The Asp23/Gls24 family envelope stress response protein of an Oscillospiraceae bacterium poses a mixed chemical problem. The site combines a loop with neighbouring helices, where nonpolar side chains lie among polar groups and exposed backbone. A binder has to cover the former while compensating the latter for the water it displaces.

Target sequence: MSDYNNFSSGLTISEEVIATIAINAAKDVEGVVDLGNRPTDVYTAFKINADNLKHVKVTLSDYDIKLQVFLILSSSAQIPEVSVAVQNAIKSAVQNMTGRLVTKVDVTITGISDDIPELVAPAEPKDI

Starting minibinder, 66 residues: SKDEEYKEMWKLIAKIVKEYIKDPDKAQEIANKFFVEYLKNPFKSKKAKEAFLAFIKAFVKLLEEQ

A model of the two together, with the target as the first chain:
Amino acid sequence: MSDYNNFSSGLTISEEVIATIAINAAKDVEGVVDLGNRPTDVYTAFKINADNLKHVKVTLSDYDIKLQVFLILSSSAQIPEVSVAVQNAIKSAVQNMTGRLVTKVDVTITGISDDIPELVAPAEPKDI
Amino acid sequence: SKDEEYKEMWKLIAKIVKEYIKDPDKAQEIANKFFVEYLKNPFKSKKAKEAFLAFIKAFVKLLEEQ
Repeated sequence: MSDYNNFSSGLTISEEVIATIAINAAKDVEGVVDLGNRPTDVYTAFKINADNLKHVKVTLSDYDIKLQVFLILSSSAQIPEVSVAVQNAIKSAVQNMTGRLVTKVDVTITGISDDIPELVAPAEPKDI
Repeated sequence: SKDEEYKEMWKLIAKIVKEYIKDPDKAQEIANKFFVEYLKNPFKSKKAKEAFLAFIKAFVKLLEEQ
């Protein structure tokens, strides 16, 4: 009889850990420059103090995990191929770490950049 | 493998935190916070990994000895 929580030592990993694993997996795929972020609403962004949850939406149920990841790709990336590679990498990494089924990995491309994430960051307002 | 390294590191962090933090909700929060920090910058050297684990142990031990 297998142990369904073979990974856990009586503690379980959080949504933030799952998001971080997904980010690491996505960044390892050729063509991914960085993660994108889209504040979906101010209340959610204020309530969540974890940076990585702004890049990955994690939906947990009793039976599965669903993920949505926001990416910035290289201008040379072949979007369909990179998107599939990211989906597979995230599914494999999260399933291996959690022992739980990942049934959906949505990839949303929020930007295209030429491997210089710092050039994208200066759009941030400085008056605060 | 990277997957096996992550699993091993989680087990080590969880073991250390549970040893000193008796409140299960606090243990959950602390262990996951440290694991997120590890995942952001997975250590390449065994020495850096050992230093991180030693830091976690010192931190949680101090919290429970108050």

Every structure and binding outcome described here is computed, and none is measured. Each round modifies the parent, the best design up to that point.

## Round 1: A31→R

A31, in binder helix 2, only grazes target L11. With arginine there, predicted binding is much weaker. No reliable pose emerges, which suggests that a long, charged side chain does not fit beside the target loop.

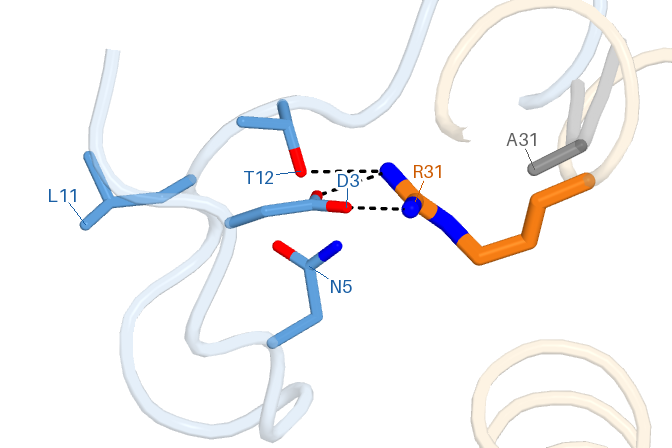
A31→R near target D3, N5, L11 and T12, with the old side chain gray, the new one orange and target residues blue. Here and below, any dashes link polar atoms that lie close in one sampled model; the text follows the consensus of the predictions, so the two can differ.

## Round 2: F35→Y

Binder F35, in helix 2, rests against target V17 and M97. The tyrosine variant comes out far behind in the prediction and cannot be placed with confidence. The added hydroxyl probably enters a nonpolar space with no partner for it.

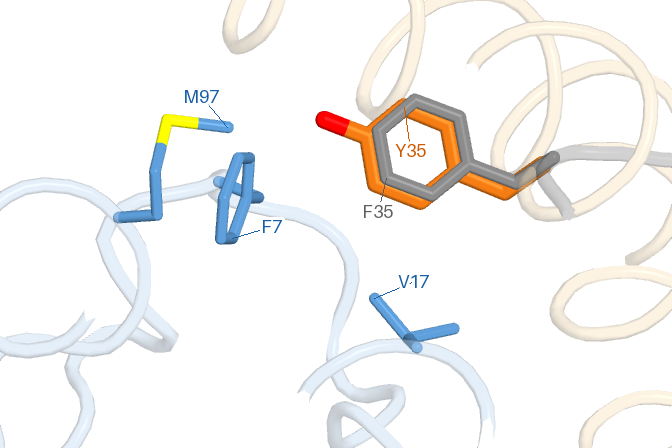
F35→Y beside target F7, V17 and M97.

## Round 3: L39→H

L39, further along binder helix 2, contacts target T20 and I21, while its backbone hydrogen-bonds to target N24. Histidine is predicted to destabilize the complex severely, leaving the pose uncertain. A flat, polar ring may match this patch less well than leucine does.

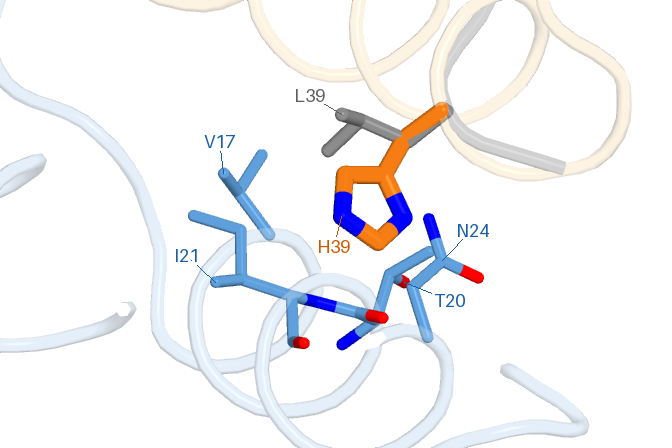
L39→H, superimposed on the parent's pose, with target V17, T20, I21 and N24.

## Round 4: K7→N/N32→S

In binder helix 1, K7 hydrogen-bonds to the backbone of target N96 and lies against M97. In helix 2, N32 bonds to the backbone of target T12 and S14 and to the S14 side chain, and touches I13, S14 and V17. The variant is a far poorer predicted binder, with no dependable pose. Both replacements are shorter and may fail to reach their partners, but this round cannot separate their effects.

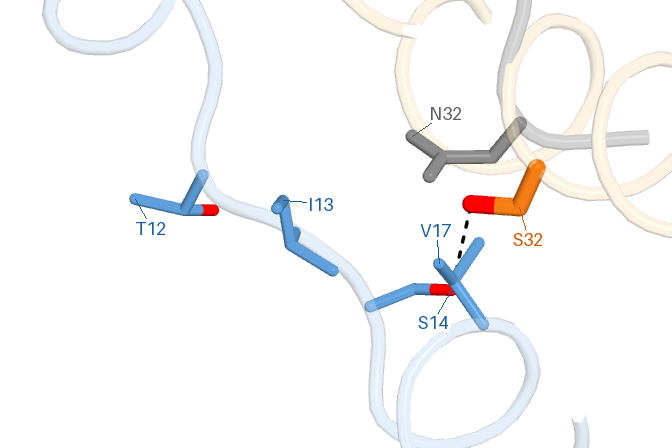
N32→S with target T12, I13, S14 and V17.

## Round 5: Y6→L/Q28→V

Y6, in binder helix 1, hydrogen-bonds to target N24. Q28, in helix 2, contacts target L11 and T12 and bonds to both the backbone and side chain of T12. Predicted binding is weaker for this pair.

L6 only brushes target M97, and V28 retains just the L11 contact. Binder K7 gains contact with target N96, but binder K2 loses its salt bridge to target D28, and binder W10 parts from target T12. Neither new side chain can form hydrogen bonds, a plausible cost at either position.

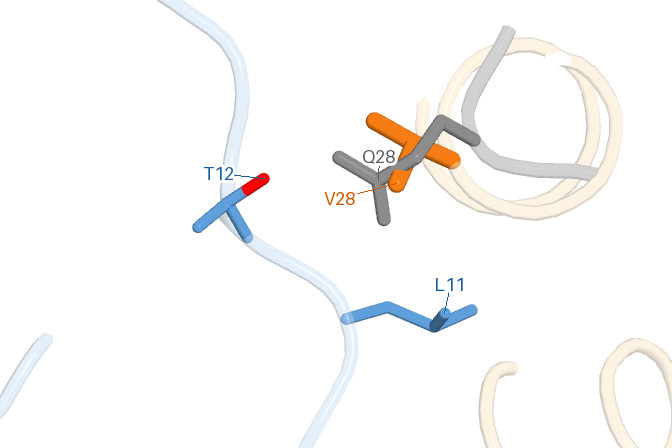
Q28→V beside target L11 and T12.

## Round 6: N32→S

Binder N32, which hydrogen-bonds to target T12 and S14, is now replaced alone. The variant falls far behind the parent in the prediction and has no reliable pose. This substitution is therefore enough to produce a loss like that of round 4. Serine probably cannot reproduce the reach of an amide that donates and accepts hydrogen bonds along the target backbone.

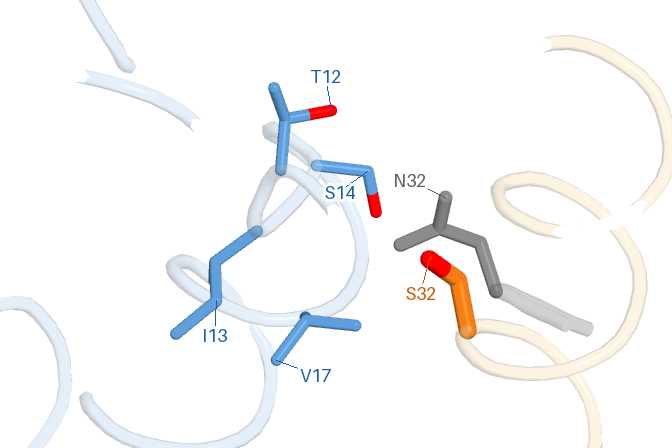
N32→S alone, with target T12, I13, S14 and V17.

## Round 7: W10→F/Q28→K

W10, in binder helix 1, nestles among target F7, L11, T12, I13 and M97, while binder Q28 contacts L11 and bonds to T12. The result is a poorer predicted binder. F10 keeps target F7, L11 and I13 but loses T12 and M97. K28 still bonds to the T12 side chain, but gives up the backbone bond and the L11 contact. The smaller ring, the lost backbone bond or both could be responsible.

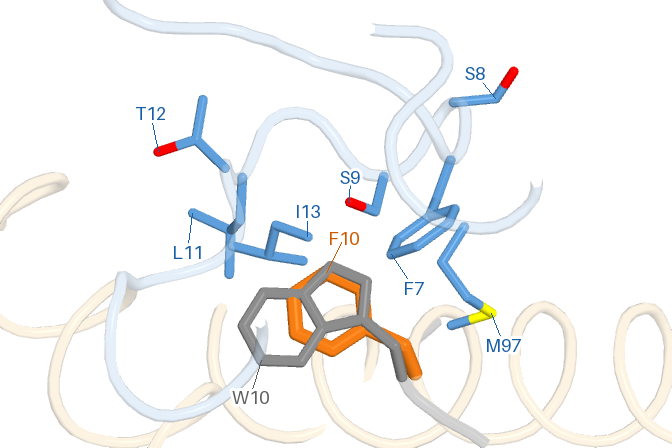
W10→F among target F7, S8, S9, L11, T12, I13 and M97.

## Round 8: D3→I

D3, near the start of binder helix 1, touches target N96 and hydrogen-bonds to it. With isoleucine, predicted binding is much stronger, and this variant becomes the parent.

I3 forgoes the hydrogen bond and lies against target A93, N96 and M97, while binder F35 gains contact with target I13. Covering this largely nonpolar helical surface is probably worth more than the bond, especially as a carboxylate is costly to remove from water.

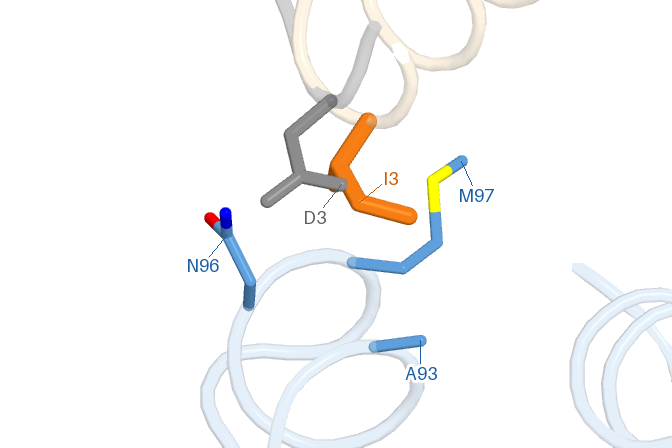
D3→I against target A93, N96 and M97.

## Round 9: K7→E/L39→I

In the new parent, K7 bonds to the backbone and side chain of target N96 and rests on N96 and M97. Binder L39 contacts target V17, T20 and I21, with its backbone bonded to N24. The substitutions are predicted to destabilize the complex greatly, and no trustworthy pose results. Glutamate cannot donate lysine's hydrogen bonds, and isoleucine branches closer to the backbone than leucine, so either could disrupt the fit.

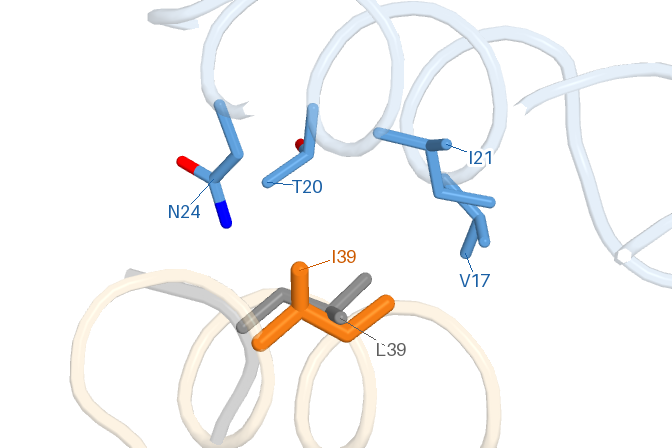
L39→I with target V17, T20, I21 and N24.

## Round 10: L63→V

L63, in binder helix 3, makes no persistent contact with the target. The valine variant comes out behind in the prediction. V63 makes none either, so contacts do not explain the result. Valine's smaller size and lower helix propensity may affect the binder's own fold.

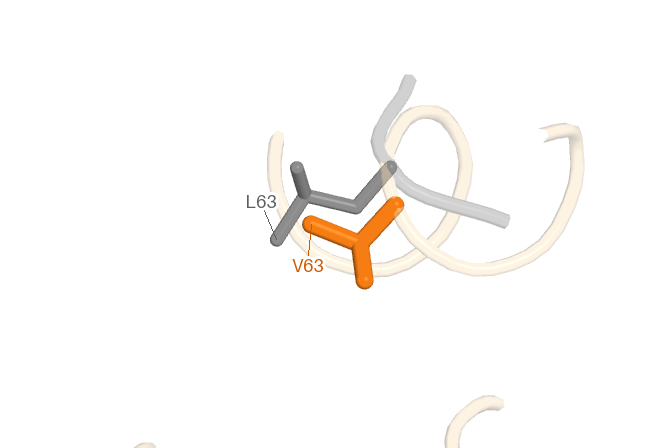
L63→V, with no target residue near enough to draw.

## Round 11: K7→L/P42→R

Binder K7 bonds to target N96, while P42, in a binder loop, lightly touches target N24. Predicted binding is far weaker after these substitutions. R42 contacts N24 and forms a salt bridge with target D28, but L7 retains only target M97, and binder F35 loses target I13. The lost N96 bonds may outweigh the new bridge, although removing proline could also loosen the loop.

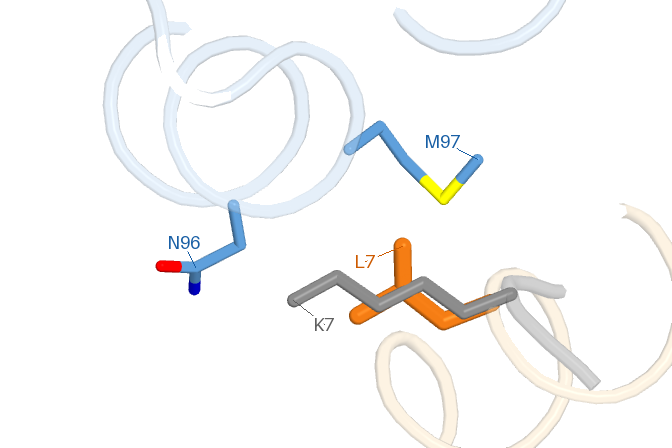
K7→L beside target N96 and M97.

## Round 12: K7→Y/A14→Q

Binder K7, the partner of target N96, changes together with A14, a helix 1 residue that touches target L11. This variant is a much poorer predicted binder. Q14 adds a bond to the L11 backbone and binder A27 gains contact with L11, but Y7 keeps only target M97, and binder F35 again loses target I13. The recurring loss of the N96 bonds is a likely contributor, though it is not isolated.

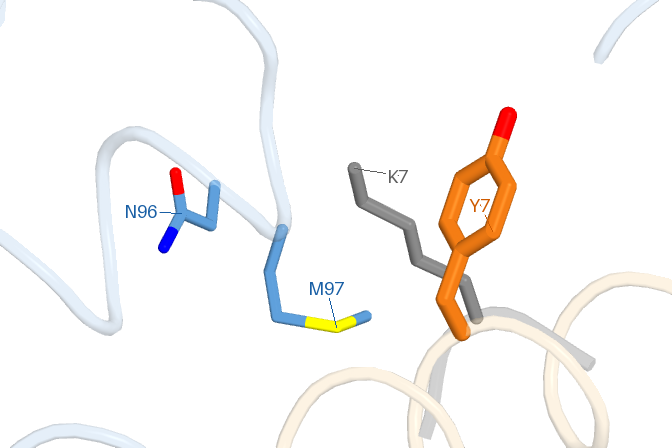
K7→Y beside target N96 and M97.

## Round 13: I3→E/W10→Y

Binder I3 covers target A93, N96 and M97, and binder W10 contacts target F7, L11, T12 and I13. The prediction puts the variant far behind. E3 loses A93, while Y10 gains target S9 but loses L11 and T12. Hydrogen bonds also disappear from binder Y6, Q28 and N32 to target N24, the T12 side chain and the S14 backbone, respectively. Returning charge to position 3 and shrinking the ring may together unsettle the wider interface.

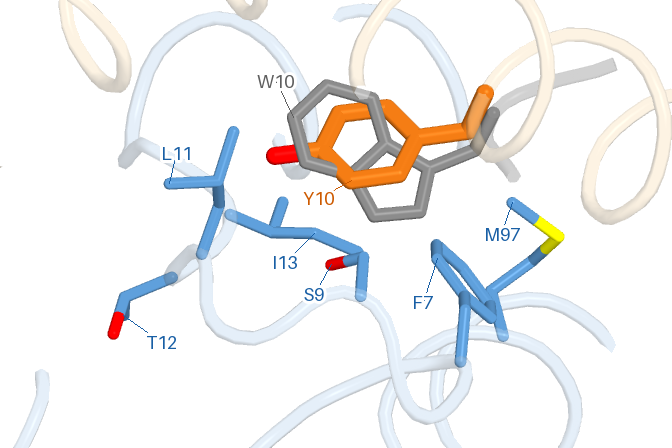
W10→Y among target F7, S9, L11, T12, I13 and M97.

## Round 14: K18→L/Q28→E

K18, in binder helix 1, touches target S9 and bonds to its backbone. Binder Q28 bonds to the backbone and side chain of target T12. The pair is predicted to stabilize the complex, and both substitutions join I3 in the parent.

L18 loses the hydrogen bond but contacts target S9 and L11. E28 contacts L11 and T12 and keeps the T12 backbone bond, though not the side-chain bond. Binder F35 loses target I13. Better coverage of L11 may explain the gain, which cannot be assigned to either substitution alone.

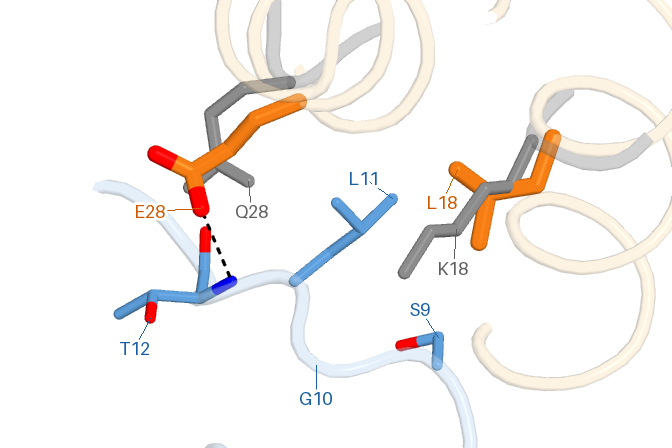
K18→L/Q28→E along target S9, G10, L11 and T12.

## Round 15: A14→S/L63→V

In this parent, A14 only skims target S9 and L11, and L63 has no lasting target contact. Predicted binding weakens. Contacts at both positions are unchanged and offer no explanation. L63→V is unfavourable alone in round 10 and may account for the loss, leaving the effect of serine unresolved.

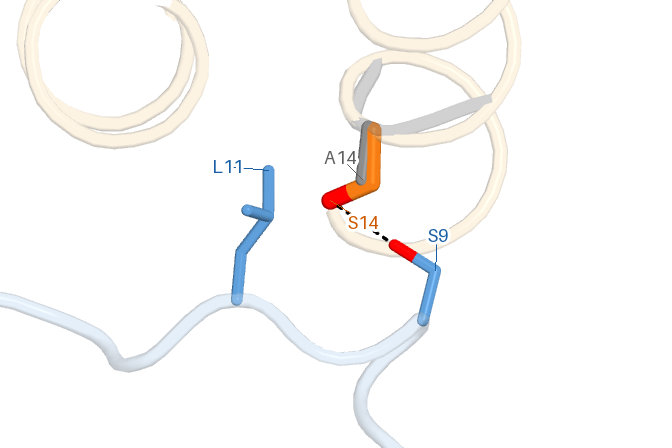
A14→S near target S9 and L11.

## Round 16: I3→L/L39→Y

Binder I3 lies on target A93, N96 and M97, and binder L39 on target V17, T20 and I21. The variant comes out far behind in the prediction, without a reliable pose. Tyrosine may be too bulky at position 39, although altered branching at position 3 could also contribute.

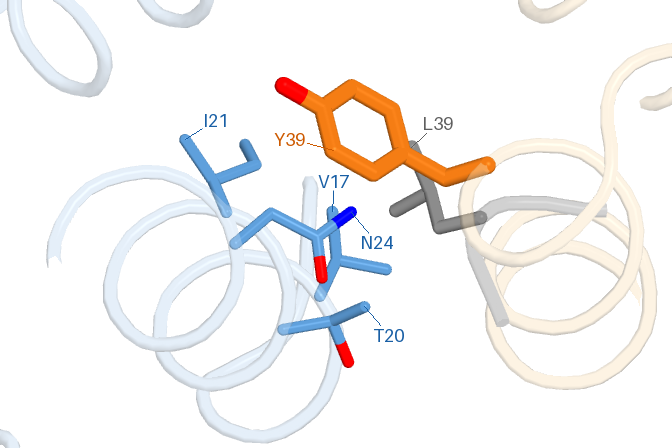
L39→Y with target V17, T20, I21 and N24.

## What the predictions favor

The best design is the round 14 variant, D3→I/K18→L/Q28→E. It is a far better predicted binder than the start, and its interface is modelled with confidence.

Final sequence: SKIEEYKEMWKLIAKIVLEYIKDPDKAEEIANKFFVEYLKNPFKSKKAKEAFLAFIKAFVKLLEEQ

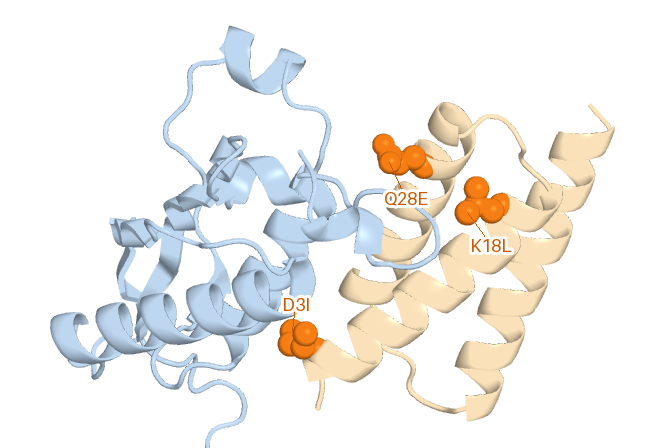
The final complex, with the target pale blue, the binder pale orange and side chains that differ from the start as orange spheres.

The predictions favor closely fitted nonpolar side chains on binder helices 1 and 2. Isoleucine at position 3, over target A93, N96 and M97, gives the clearest gain. Binder W10 and L18 cover the target loop around L11, while binder F35, V36 and L39 cover the helical surface around target V17.

They also favor polar groups that reach the target backbone: asparagine at binder position 32 for T12 and S14, glutamate or glutamine at 28 for T12, and lysine at 7 for N96. Binder Y6 bonds to target N24, and binder K2 and K40 form salt bridges with target D28 and D51. The preferences at binder positions 6, 7, 10, 18 and 28 rest on paired substitutions, and positions 2, 36 and 40 are untested.

The changes to avoid in the binder, by these predictions, are an acidic residue at 3, arginine at 31, shortening N32 to serine, a hydroxyl on F35, a polar ring at 39 and valine at 63, even though that position lies outside the interface.